Minibinder Mutations Against a DUF3846 Domain-Containing Protein

The target is a DUF3846 domain-containing protein from Ammoniphilus, whose sequence is: MIKIMLKLPGQEQADPREVKSVQDLEKLMEGEFELTEDDQLPGIYILVNEEARGVKAHNFTIQSEGAHDWVYGPSVMLAMQDDQATSLTEQQIEQIHAYFASARMYK
The binder is an 89-residue minibinder, and its starting sequence is: SERIDIIRLNNVVRLKMFKRLIKSPSFRRYLEEKGLDPDEVLEVMEELIEQIGGLDEEQLERVERFMNRIFRIFMEALRRRRERRRRRR

Predicted structure:
């Protein structure tokens, strides 16, 4: 099991979940996913469902390399360490909580 | 088993990270300098992602070792190019 965070549209904070397979991720994401990242969350990757763009509810905004983008539908955040997917640490979970607390200013 | 599922998950995530890197202008230029077509590389990565679900444990471990080498090589090359942005000769 790998500990991840799931952020849903309309929720202010992400919630912890555990996954063990791609199928688990695809269920949470409601489809196939791509990876992106936010400058404020080093070492944490944000899964996005590109087919949700313009179809499902807006979730939150990210900033990567000075460019803004919108995340639609459910989004998973997971950690990578040494090029391996790993469970989020307690520090990374706190970073994600703080990230969404501050991100409310932009929406 | 959970072990096999986790190995498969890791391979898929790393392949999708690689897909994201190929969209980067610096990686696309790197691939072109090596004589590779970035769009063809992207198509191969997408095919690998589709095939991962059918691989057994031994095949997945081989893919993982291959991806470990390729990913490190690409990240090292990108870092070296950034450090050598100005050239001297």
């Amino acid at each position: 099991m790998i500990k991840i965070m799931l952020k849903l549209p309309g929720q202010e904070q992400a919630d912890p979940r555990e996954v063990k397979s791609v199928q688990d991720l695809e269920k949470l994401m409601e489809g196939e996913f791509e990876l992106t990242e936010d400058d404020q969350l080093p070492g944490i990757y944000i899964l996005v469902n590109e087919e949700a763009r313009g179809v499902k509810a807006h979730n939150f905004t990210i900033q990567s390399e000075g460019a803004h983008d919108w995340v639609y539908g459910p989004s998973v955040m997971l950690a990578m360490q040494d090029d391996q997917a790993t469970s989020l640490t307690e520090q990374q979970i706190e970073q994600i909580h703080a990230y969404f607390a501050s991100a409310r200013m932009y929406k | 088993s959970e072990r096999i599922d986790i190995i498969r998950l890791n391979n898929v995530v790393r392949l999708k990270m690689f897909k994201r890197l190929i969209k980067s202008p610096s990686f696309r230029r790197y691939l072109e300098e090596k004589g590779l077509d970035p769009d063809e590389v992207l198509e191969v990565m997408e095919e690998l992602i589709e095939q991962i679900g059918g691989l057994d444990e031994e095949q997945l471990e081989r893919v993982e070792r291959f991806m470990n080498r390729i990913f490190r090589i690409f990240m090292e090359a990108l870092r070296r190019r950034r450090e050598r942005r100005r050239r001297r000769r």
Every structure and every effect on binding described here is computed from models, and none has been tested in the laboratory.

1. The starting design is the first parent, the design each variant is compared with. The variant Glu2→Ser + Lys16→Ile changes two residues of binder helix 1. In the parent, Glu2 hydrogen-bonds to the backbone of target Met1 and rests against target Lys20. Lys16 hydrogen-bonds to the backbone of target Phe33, packs against Phe33 and Leu35, and forms a salt bridge with target Glu34. Can the interface spare these polar groups?
Result: The variant is expected to be a much weaker binder, so the parent stays. The model gives no trustworthy placement for either new residue. A likely factor is that Ile16 has no charge to pair with Glu34, though the two mutations cannot be separated.

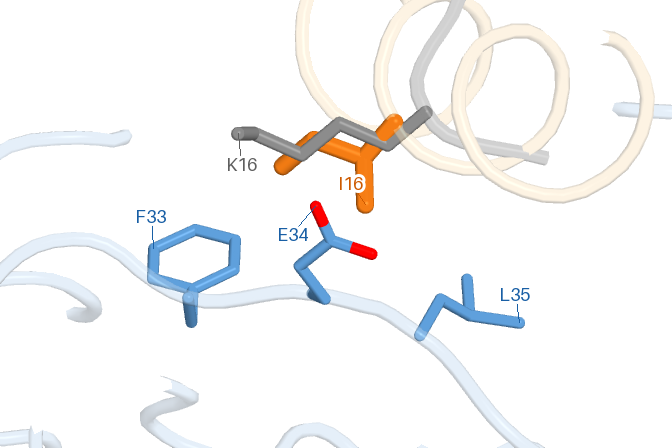
Close-up of Lys16→Ile, with the old side chain in gray, the new one in orange and target residues Phe33, Glu34 and Leu35 in blue. Here and below, any dashes link polar atoms that lie close in one sampled model; a bond that most other predictions lack is treated as absent in the text.

2. Glu2→Ile + Phe71→Val removes the same Glu2 contacts with Met1 and Lys20, and also trims Phe71, a helix 4 residue that packs against target Asp83. Does losing a charge at one end and an aromatic ring at the other matter?
Result: The calculation neither favors nor disfavors this variant, and the parent is kept. Ile2 makes only slight contact with Lys20, while Val71 still packs against Asp83. A hydrogen bond from binder Glu64 to target Gln84 also disappears. The Glu2 contacts therefore look dispensable, at least in this pair.

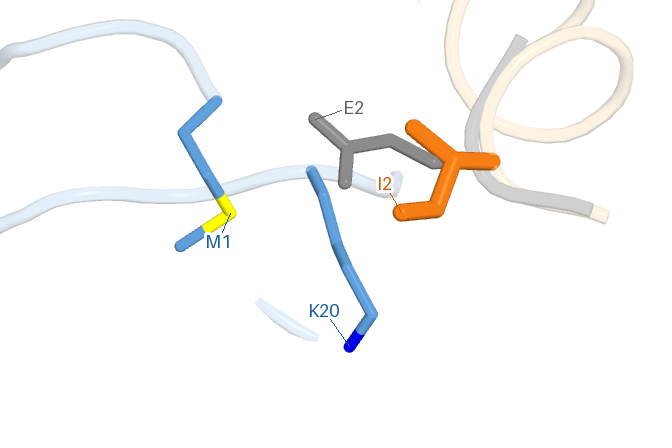
Close-up of Glu2→Ile beside target residues Met1 and Lys20.

3. Arg14→Thr + Arg20→Ala shortens two arginines on helix 1. Arg14 packs against target Met80 and Asp83 and hydrogen-bonds to the backbone of Asp83. Arg20 packs against Thr36 and Glu37, forms a salt bridge with Glu37 and hydrogen-bonds to Ser64. How much do these long side chains contribute?
Result: Little net change is computed, and the parent stays in place. Thr14 keeps the hydrogen bond to the backbone of Asp83, but Ala20 has only a faint contact with Leu35. Several neighboring contacts go too, including the hydrogen bond between binder Asn10 and target Gln84. The contacts alone do not explain why so much loss costs so little.

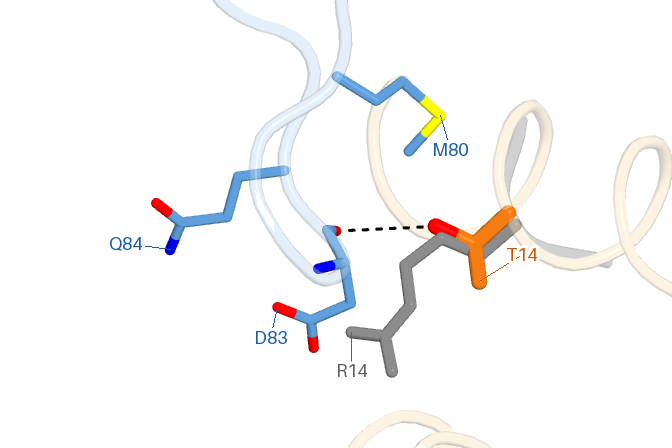
Close-up of Arg14→Thr with target residues Met80, Asp83 and Gln84.

4. Lys19→Met + Arg20→Lys works at the end of helix 1. Lys19 forms a salt bridge with target Glu34, and Arg20 has the contacts just described with Thr36, Glu37 and Ser64. What happens when one charge is removed and the other is kept on a different side chain?
Result: The variant is computed to be about equal to the parent, which is not replaced. Met19 has no steady contact with the target. Lys20 packs against Leu35 and Thr36 and hydrogen-bonds to Thr36, but no longer pairs with Glu37. The Lys16 salt bridge with Glu34 is lost as well, so the even outcome is not explained by the contacts.

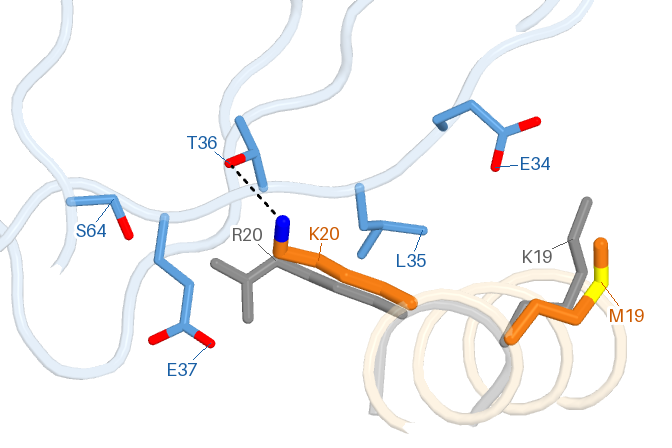
Close-up of Arg20→Lys and Lys19→Met with target residues Glu34, Leu35, Thr36, Glu37 and Ser64.

5. Arg20→Thr tests position 20 alone, giving up the packing on Thr36 and Glu37, the salt bridge with Glu37 and the hydrogen bond to Ser64. Is a small polar residue enough here?
Result: Again the calculation shows no clear preference, and the parent remains. Thr20 hydrogen-bonds to the backbone of Leu35, while Lys16 loses its salt bridge with Glu34 and its packing on Leu35. As the only mutation, this shows that Arg20 itself adds little to the prediction.

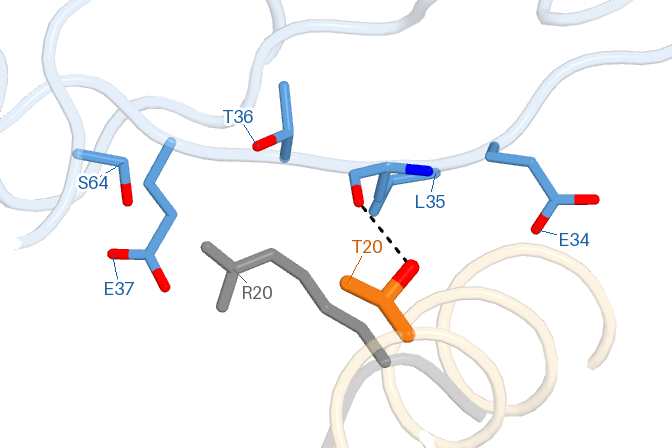
Close-up of Arg20→Thr with target residues Glu34, Leu35, Thr36, Glu37 and Ser64.

6. Val13→Ala + Arg20→Glu changes a buried-type residue and a charged one. Val13, in the middle of helix 1, packs against Leu78 and Met80 on target strands. Arg20 pairs with Glu37. Does position 20 tolerate a negative charge as readily as it tolerates a neutral one?
Result: This variant is strongly disfavored by the calculation, leaving the parent unchanged. Neither new residue can be placed with confidence. Glu20 would bring a negative charge toward the negative Glu37, a plausible source of repulsion, but the smaller Ala13 may share the blame.

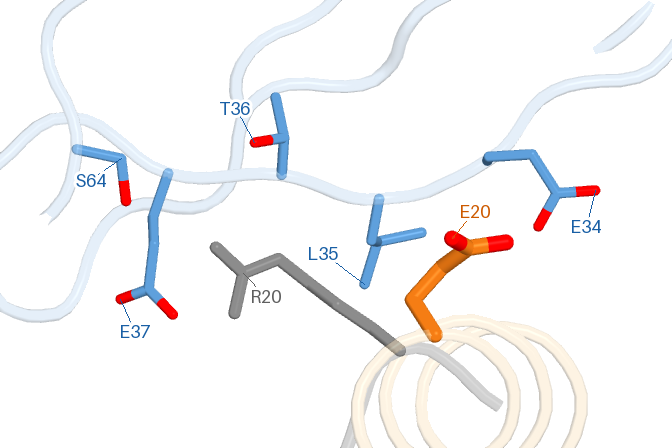
Close-up of Arg20→Glu, the variant laid onto the earlier design's pose, with target residues Glu34, Leu35, Thr36, Glu37 and Ser64.

7. Ile6→Ala + Ser24→Asn pairs a helix 1 residue with a loop residue. Ile6 packs against target Ile2 and Lys20, whereas Ser24 has no steady contact with the target. Is the bulk of Ile6 needed?
Result: The variant is expected to be a stronger binder and becomes the new parent. Ala6 makes only slight contact with Lys20, and Asn24 still makes none that is steady. Elsewhere, Leu9 gains packing on Val22, Val12 on Phe33 and Arg20 on Leu35, while Glu2 loses its contacts. These small shifts do not settle which mutation helps.

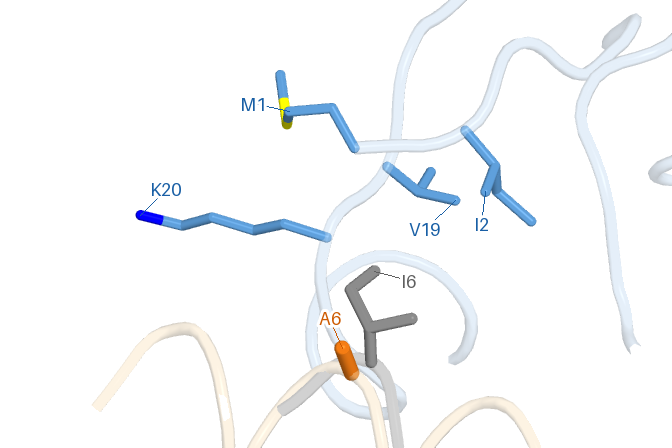
Close-up of Ile6→Ala with target residues Met1, Ile2, Val19 and Lys20.

8. Leu9→Val + Lys16→Tyr returns to two central positions of helix 1. Leu9 packs against target Ile2, Ser21, Val22 and Leu25, and Lys16 still has its contacts with Phe33, Glu34 and Leu35. Can a smaller aliphatic residue and an aromatic one take over?
Result: The pair is computed to be highly unfavorable, and the parent is retained. No reliable placement emerges for either residue. Tyr16 lacks the positive charge that pairs with Glu34, and Val9 is smaller than Leu, so either could contribute.

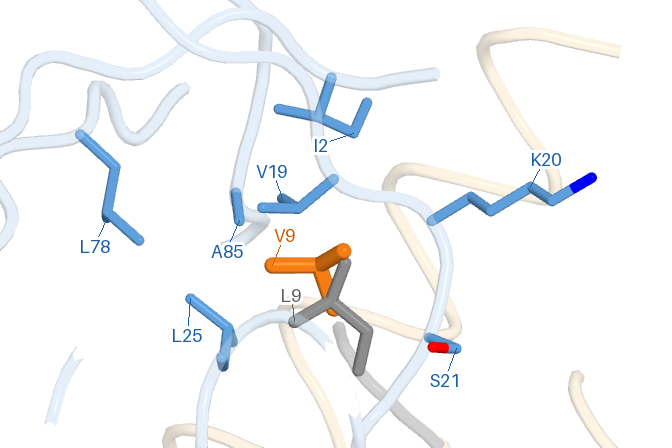
Close-up of Leu9→Val with target residues Ile2, Val19, Lys20, Ser21, Leu25, Leu78 and Ala85.

9. Asn10→Gln + Arg20→Tyr alters two more helix 1 residues. Asn10 hydrogen-bonds to Gln84, packs against it, and hydrogen-bonds to the backbone of Ala85. Arg20 now packs against Leu35 and Thr36, hydrogen-bonds to Thr36 and Ser64, and pairs with Glu37. Would an aromatic ring serve better than a charge at position 20?
Result: The calculation favors this variant, which takes over as the parent. Gln10 keeps the hydrogen bond to the backbone of Ala85 and packs against that residue. Tyr20 packs against Leu35, Thr36, Glu37 and Tyr45 and hydrogen-bonds to Glu37. A likely reason is that Tyr combines an aromatic surface with a polar group, though Gln10 may also help.

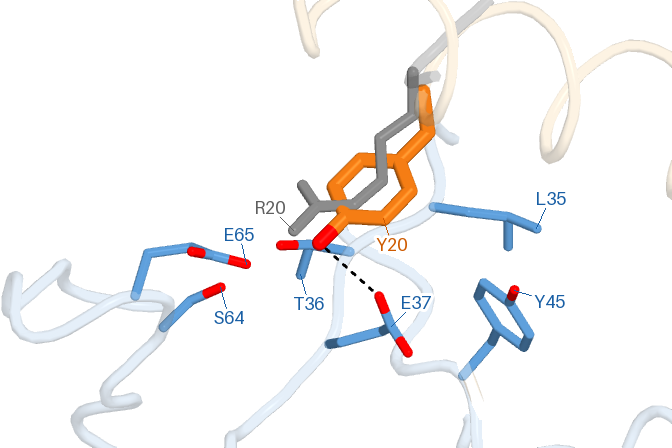
Close-up of Arg20→Tyr with target residues Leu35, Thr36, Glu37, Tyr45, Ser64 and Glu65.

10. Val13→Ile adds a little bulk to helix 1 at a residue that now packs against target Met80. Does more nonpolar surface improve the fit?
Result: No meaningful difference is predicted, and the parent stands. Ile13 packs against Phe33, Met80 and Ala85, so the modelled contacts widen without a computed gain.

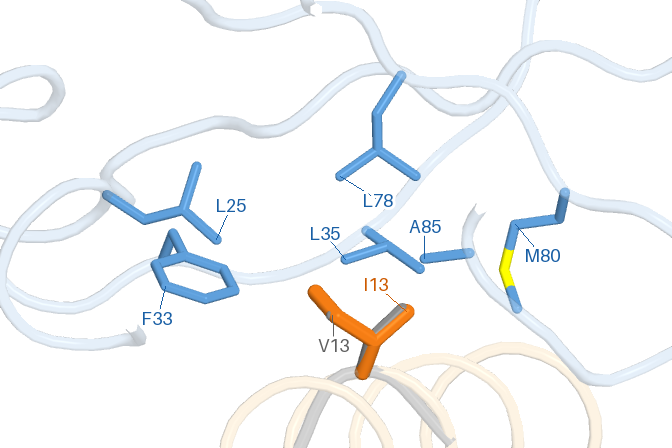
Close-up of Val13→Ile with target residues Leu25, Phe33, Leu35, Leu78, Met80 and Ala85.

11. Tyr20→Ile replaces the recently introduced Tyr, which packs against Leu35, Thr36, Glu37 and Tyr45 and hydrogen-bonds to Glu37. Is a nonpolar side chain sufficient?
Result: The variant is expected to be a weaker binder, so Tyr20 stays in the parent. Ile20 still packs against Leu35, Thr36 and Tyr45 but loses Glu37, and the salt bridge between binder Arg85 and target Asp39 disappears. Ile has no polar group to hydrogen-bond with Glu37, which probably matters.

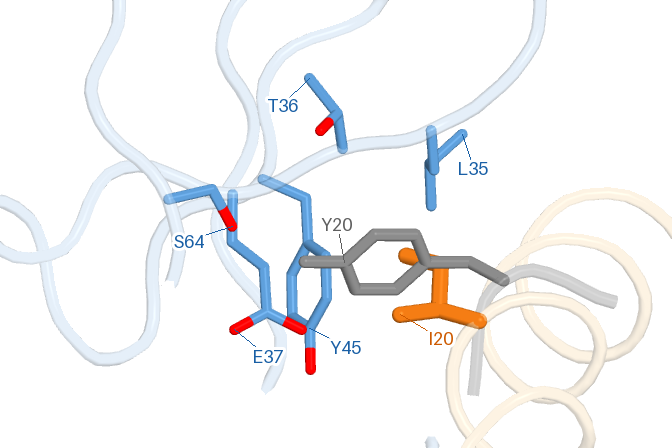
Close-up of Tyr20→Ile with target residues Leu35, Thr36, Glu37, Tyr45 and Ser64.

12. Arg14→His + Arg82→Gln affects two arginines facing an acidic target loop. Arg14, on helix 1, packs against and forms a salt bridge with Asp83. Arg82, on helix 4, forms a salt bridge with Asp82. Are both charges worth keeping?
Result: The variant is computed to be unfavorable, and the parent holds. His14 hydrogen-bonds to the backbone of Asp83, while Gln82 has no steady contact. Losing both salt bridges is a reasonable explanation, but the share of each is unknown.

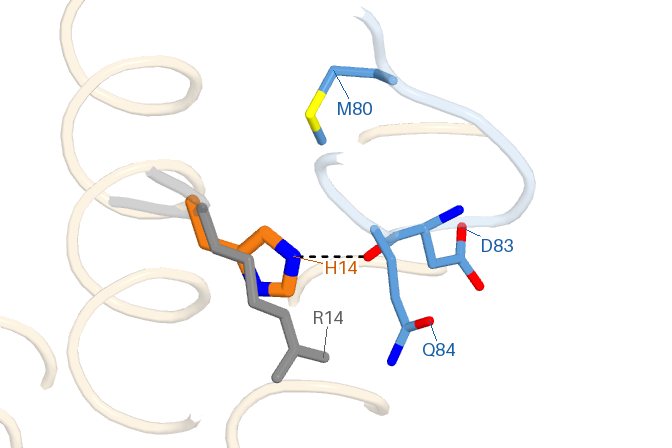
Close-up of Arg14→His with target residues Met80, Asp83 and Gln84.

13. Leu9→Glu + Arg81→Tyr puts a charge where Leu9 packs against Ile2, Lys20, Ser21, Val22 and Leu25. It also replaces Arg81, a helix 4 residue in salt bridges with Glu37 and Glu65. Could Glu9 benefit from the nearby Lys20?
Result: It is expected to be a far weaker binder, and the parent is unchanged. Neither new residue has a dependable placement. A charged Glu is poorly suited to the mostly nonpolar surroundings of Leu9, although the loss of Arg81 may add to the effect.

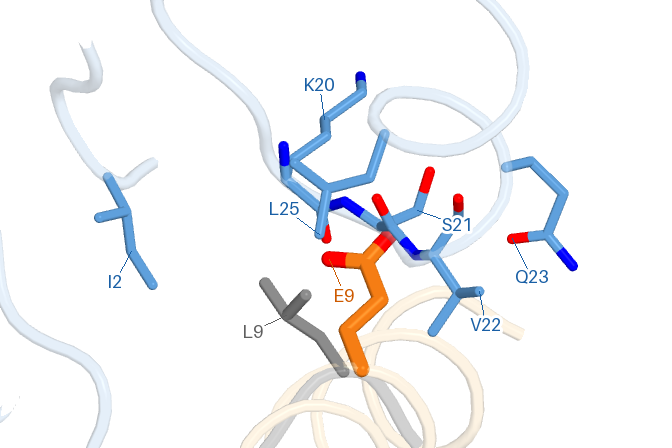
Close-up of Leu9→Glu, the variant laid onto the earlier design's pose, with target residues Ile2, Lys20, Ser21, Val22, Gln23 and Leu25.

14. Arg85→Trp, near the end of helix 4, replaces a residue that packs against Glu37, forms salt bridges with Glu37 and Asp39, and hydrogen-bonds to the backbone of Asp38. Is this charge essential?
Result: The prediction is essentially level, and the parent carries on. Trp85 packs against Asp39 only. Other arginines remain nearby, which may soften the loss.

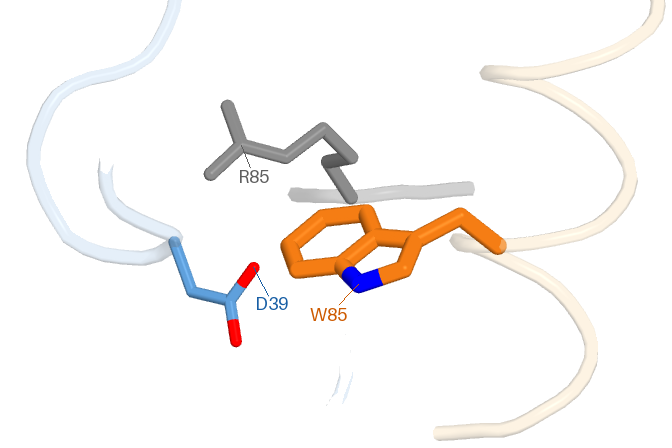
Close-up of Arg85→Trp, the old binder laid onto the new pose, with target residue Asp39.

15. Gln10→Asn + Lys16→Gln reverses one earlier mutation and neutralizes Lys16. Gln10 hydrogen-bonds to the backbone of Ala85 and packs against it. Lys16 contacts Phe33 and Leu35 and pairs with Glu34. Is a polar but uncharged residue enough at position 16?
Result: The calculation disfavors the variant, and the parent is not displaced. Asn10 regains its contacts with Gln84 and keeps the hydrogen bond to the backbone of Ala85. Gln16 keeps everything except the salt bridge, so the missing charge is a likely cause, with some doubt because position 10 changes too.

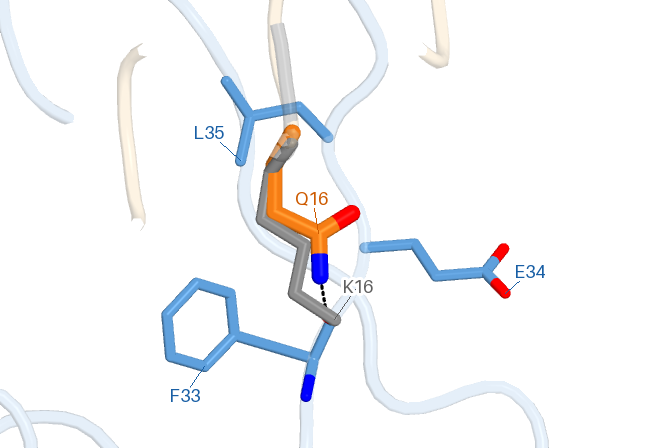
Close-up of Lys16→Gln with target residues Phe33, Glu34 and Leu35.

16. Val12→Ser + Phe71→Met changes Val12, which packs against target Val22 from helix 1, and Phe71, which packs against Asp83 from helix 4. Does position 12 need a nonpolar side chain?
Result: A weaker binder is predicted, and the parent remains. Ser12 and Met71 keep their partners, but Leu9 loses packing on Lys20, and Arg14 and Met17 lose packing on Asp83. Polar Ser probably suits Val22 less well than Val does, though Met71 could also be responsible.

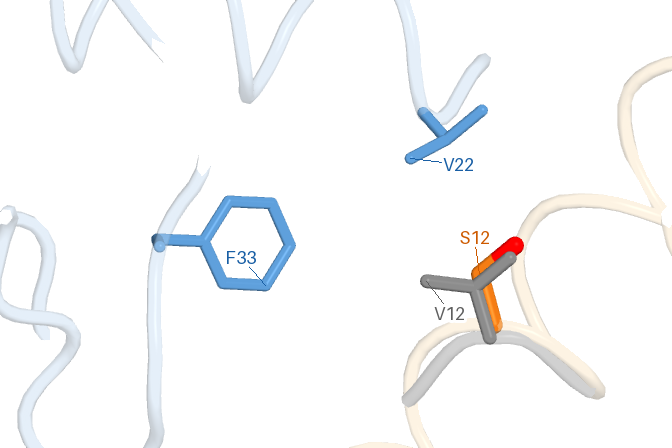
Close-up of Val12→Ser with target residues Val22 and Phe33.

17. Arg14→Thr + Phe71→Met repeats a mutation from the third trial in a changed setting. Arg14 now forms a salt bridge with Asp83 as well as packing against it, and Phe71 packs against the same residue. Is Thr14 still tolerated?
Result: Here the variant is computed to be unfavorable, so the parent keeps its place. Thr14 packs against Asp83 and hydrogen-bonds to its backbone, and Met71 also packs there. Uncharged Thr cannot replace the salt bridge, a probable cost that was absent from the starting design's modelled contacts. Met71 remains a second suspect.

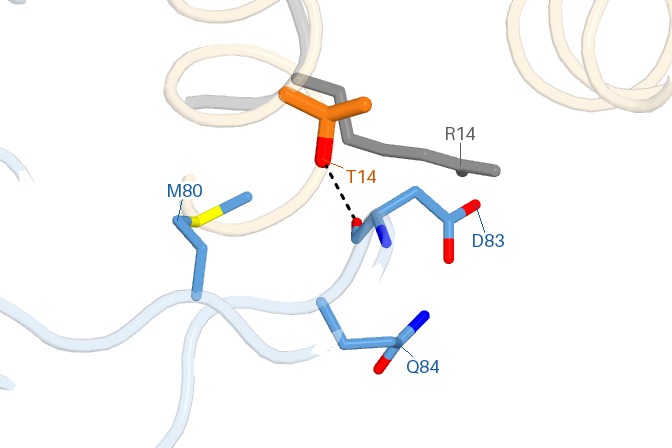
Close-up of Arg14→Thr with target residues Met80, Asp83 and Gln84.

18. Gly53→Leu adds a side chain on helix 3, where Gly53 has no steady contact with the target. Can a new nonpolar contact be gained here?
Result: The variant is favored by the calculation and becomes the parent. Leu53 packs against target Val22, a nonpolar match that likely explains the gain. Phe18 also gains packing on Asp83 and Asn24 a hydrogen bond to Glu65, while Lys16 loses packing on Leu35 and Phe71 on Asp83.

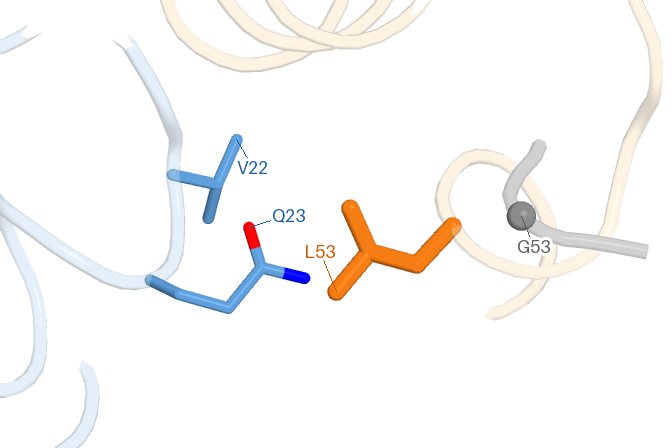
Close-up of Gly53→Leu, the old binder laid onto the new pose, with target residues Val22 and Gln23.

19. Met17→Phe + Met75→Tyr brings in two aromatic residues. Met17, on helix 1, packs against Tyr45, Met80 and Asp83, while Met75, on helix 4, packs against Asp82 and Asp83. Do the rings improve on the flexible side chains?
Result: The two designs are predicted to be about equal, and the parent is kept. Phe17 adds Leu35 to its contacts, but Tyr75 has no steady contact. Tyr20 also loses its packing on Tyr45 and its hydrogen bond to Ser64, so gains and losses may roughly offset.

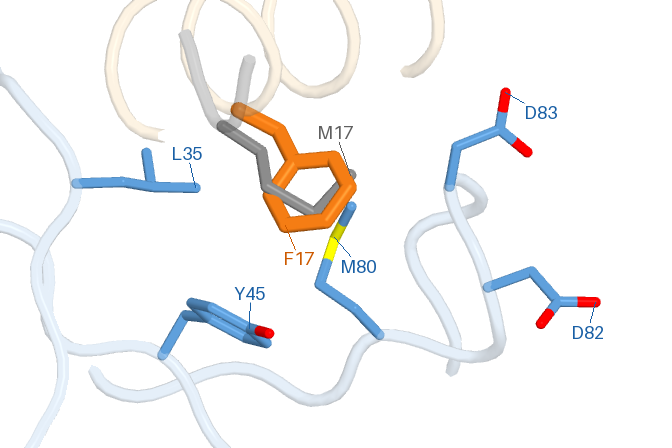
Close-up of Met17→Phe with target residues Leu35, Tyr45, Met80, Asp82 and Asp83.

The overall best is the parent from the eighteenth trial, which carries Ile6→Ala, Ser24→Asn, Asn10→Gln, Arg20→Tyr and Gly53→Leu. It is expected to be a much stronger binder than the starting design. Its sequence is: SERIDAIRLQNVVRLKMFKYLIKNPSFRRYLEEKGLDPDEVLEVMEELIEQILGLDEEQLERVERFMNRIFRIFMEALRRRRERRRRRR

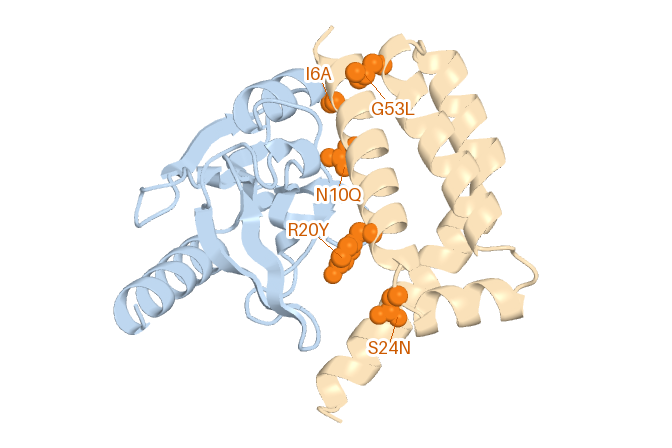
The whole final complex, with the target in pale blue, the binder in pale orange and the side chains that differ from the start as orange spheres.

What does this target want from a binder? The predictions favor a helix 1 with a nonpolar face and positive charges around it. Leu9 belongs against Ile2, Val22 and Leu25: both variants that replace it are strongly disfavored, though each carries a second mutation. Val12 and Leu53 suit Val22, and only Leu53 is supported by a mutation made alone. At position 13, Val and Ile are predicted to do equally well.

Lys16 should keep its charge beside Glu34. Ile, Tyr and Gln all appear in disfavored variants, always with a partner mutation. Position 20 favors Tyr, which is computed to be better than Ile in a direct test. Small or positively charged residues there match the original Arg, while Glu appears in a strongly disfavored pair. Arg14 and Arg82 suit the acidic loop at Asp82 and Asp83, although Thr14 is tolerated in the starting design. Not every charge counts equally: Arg85 can become Trp with little predicted change.

The predictions therefore advise against placing negative charge near Glu37, polar or charged groups among the nonpolar contacts of helix 1, or neutral residues at position 16. Filling an empty spot beside Val22 with a nonpolar side chain is the clearest single gain.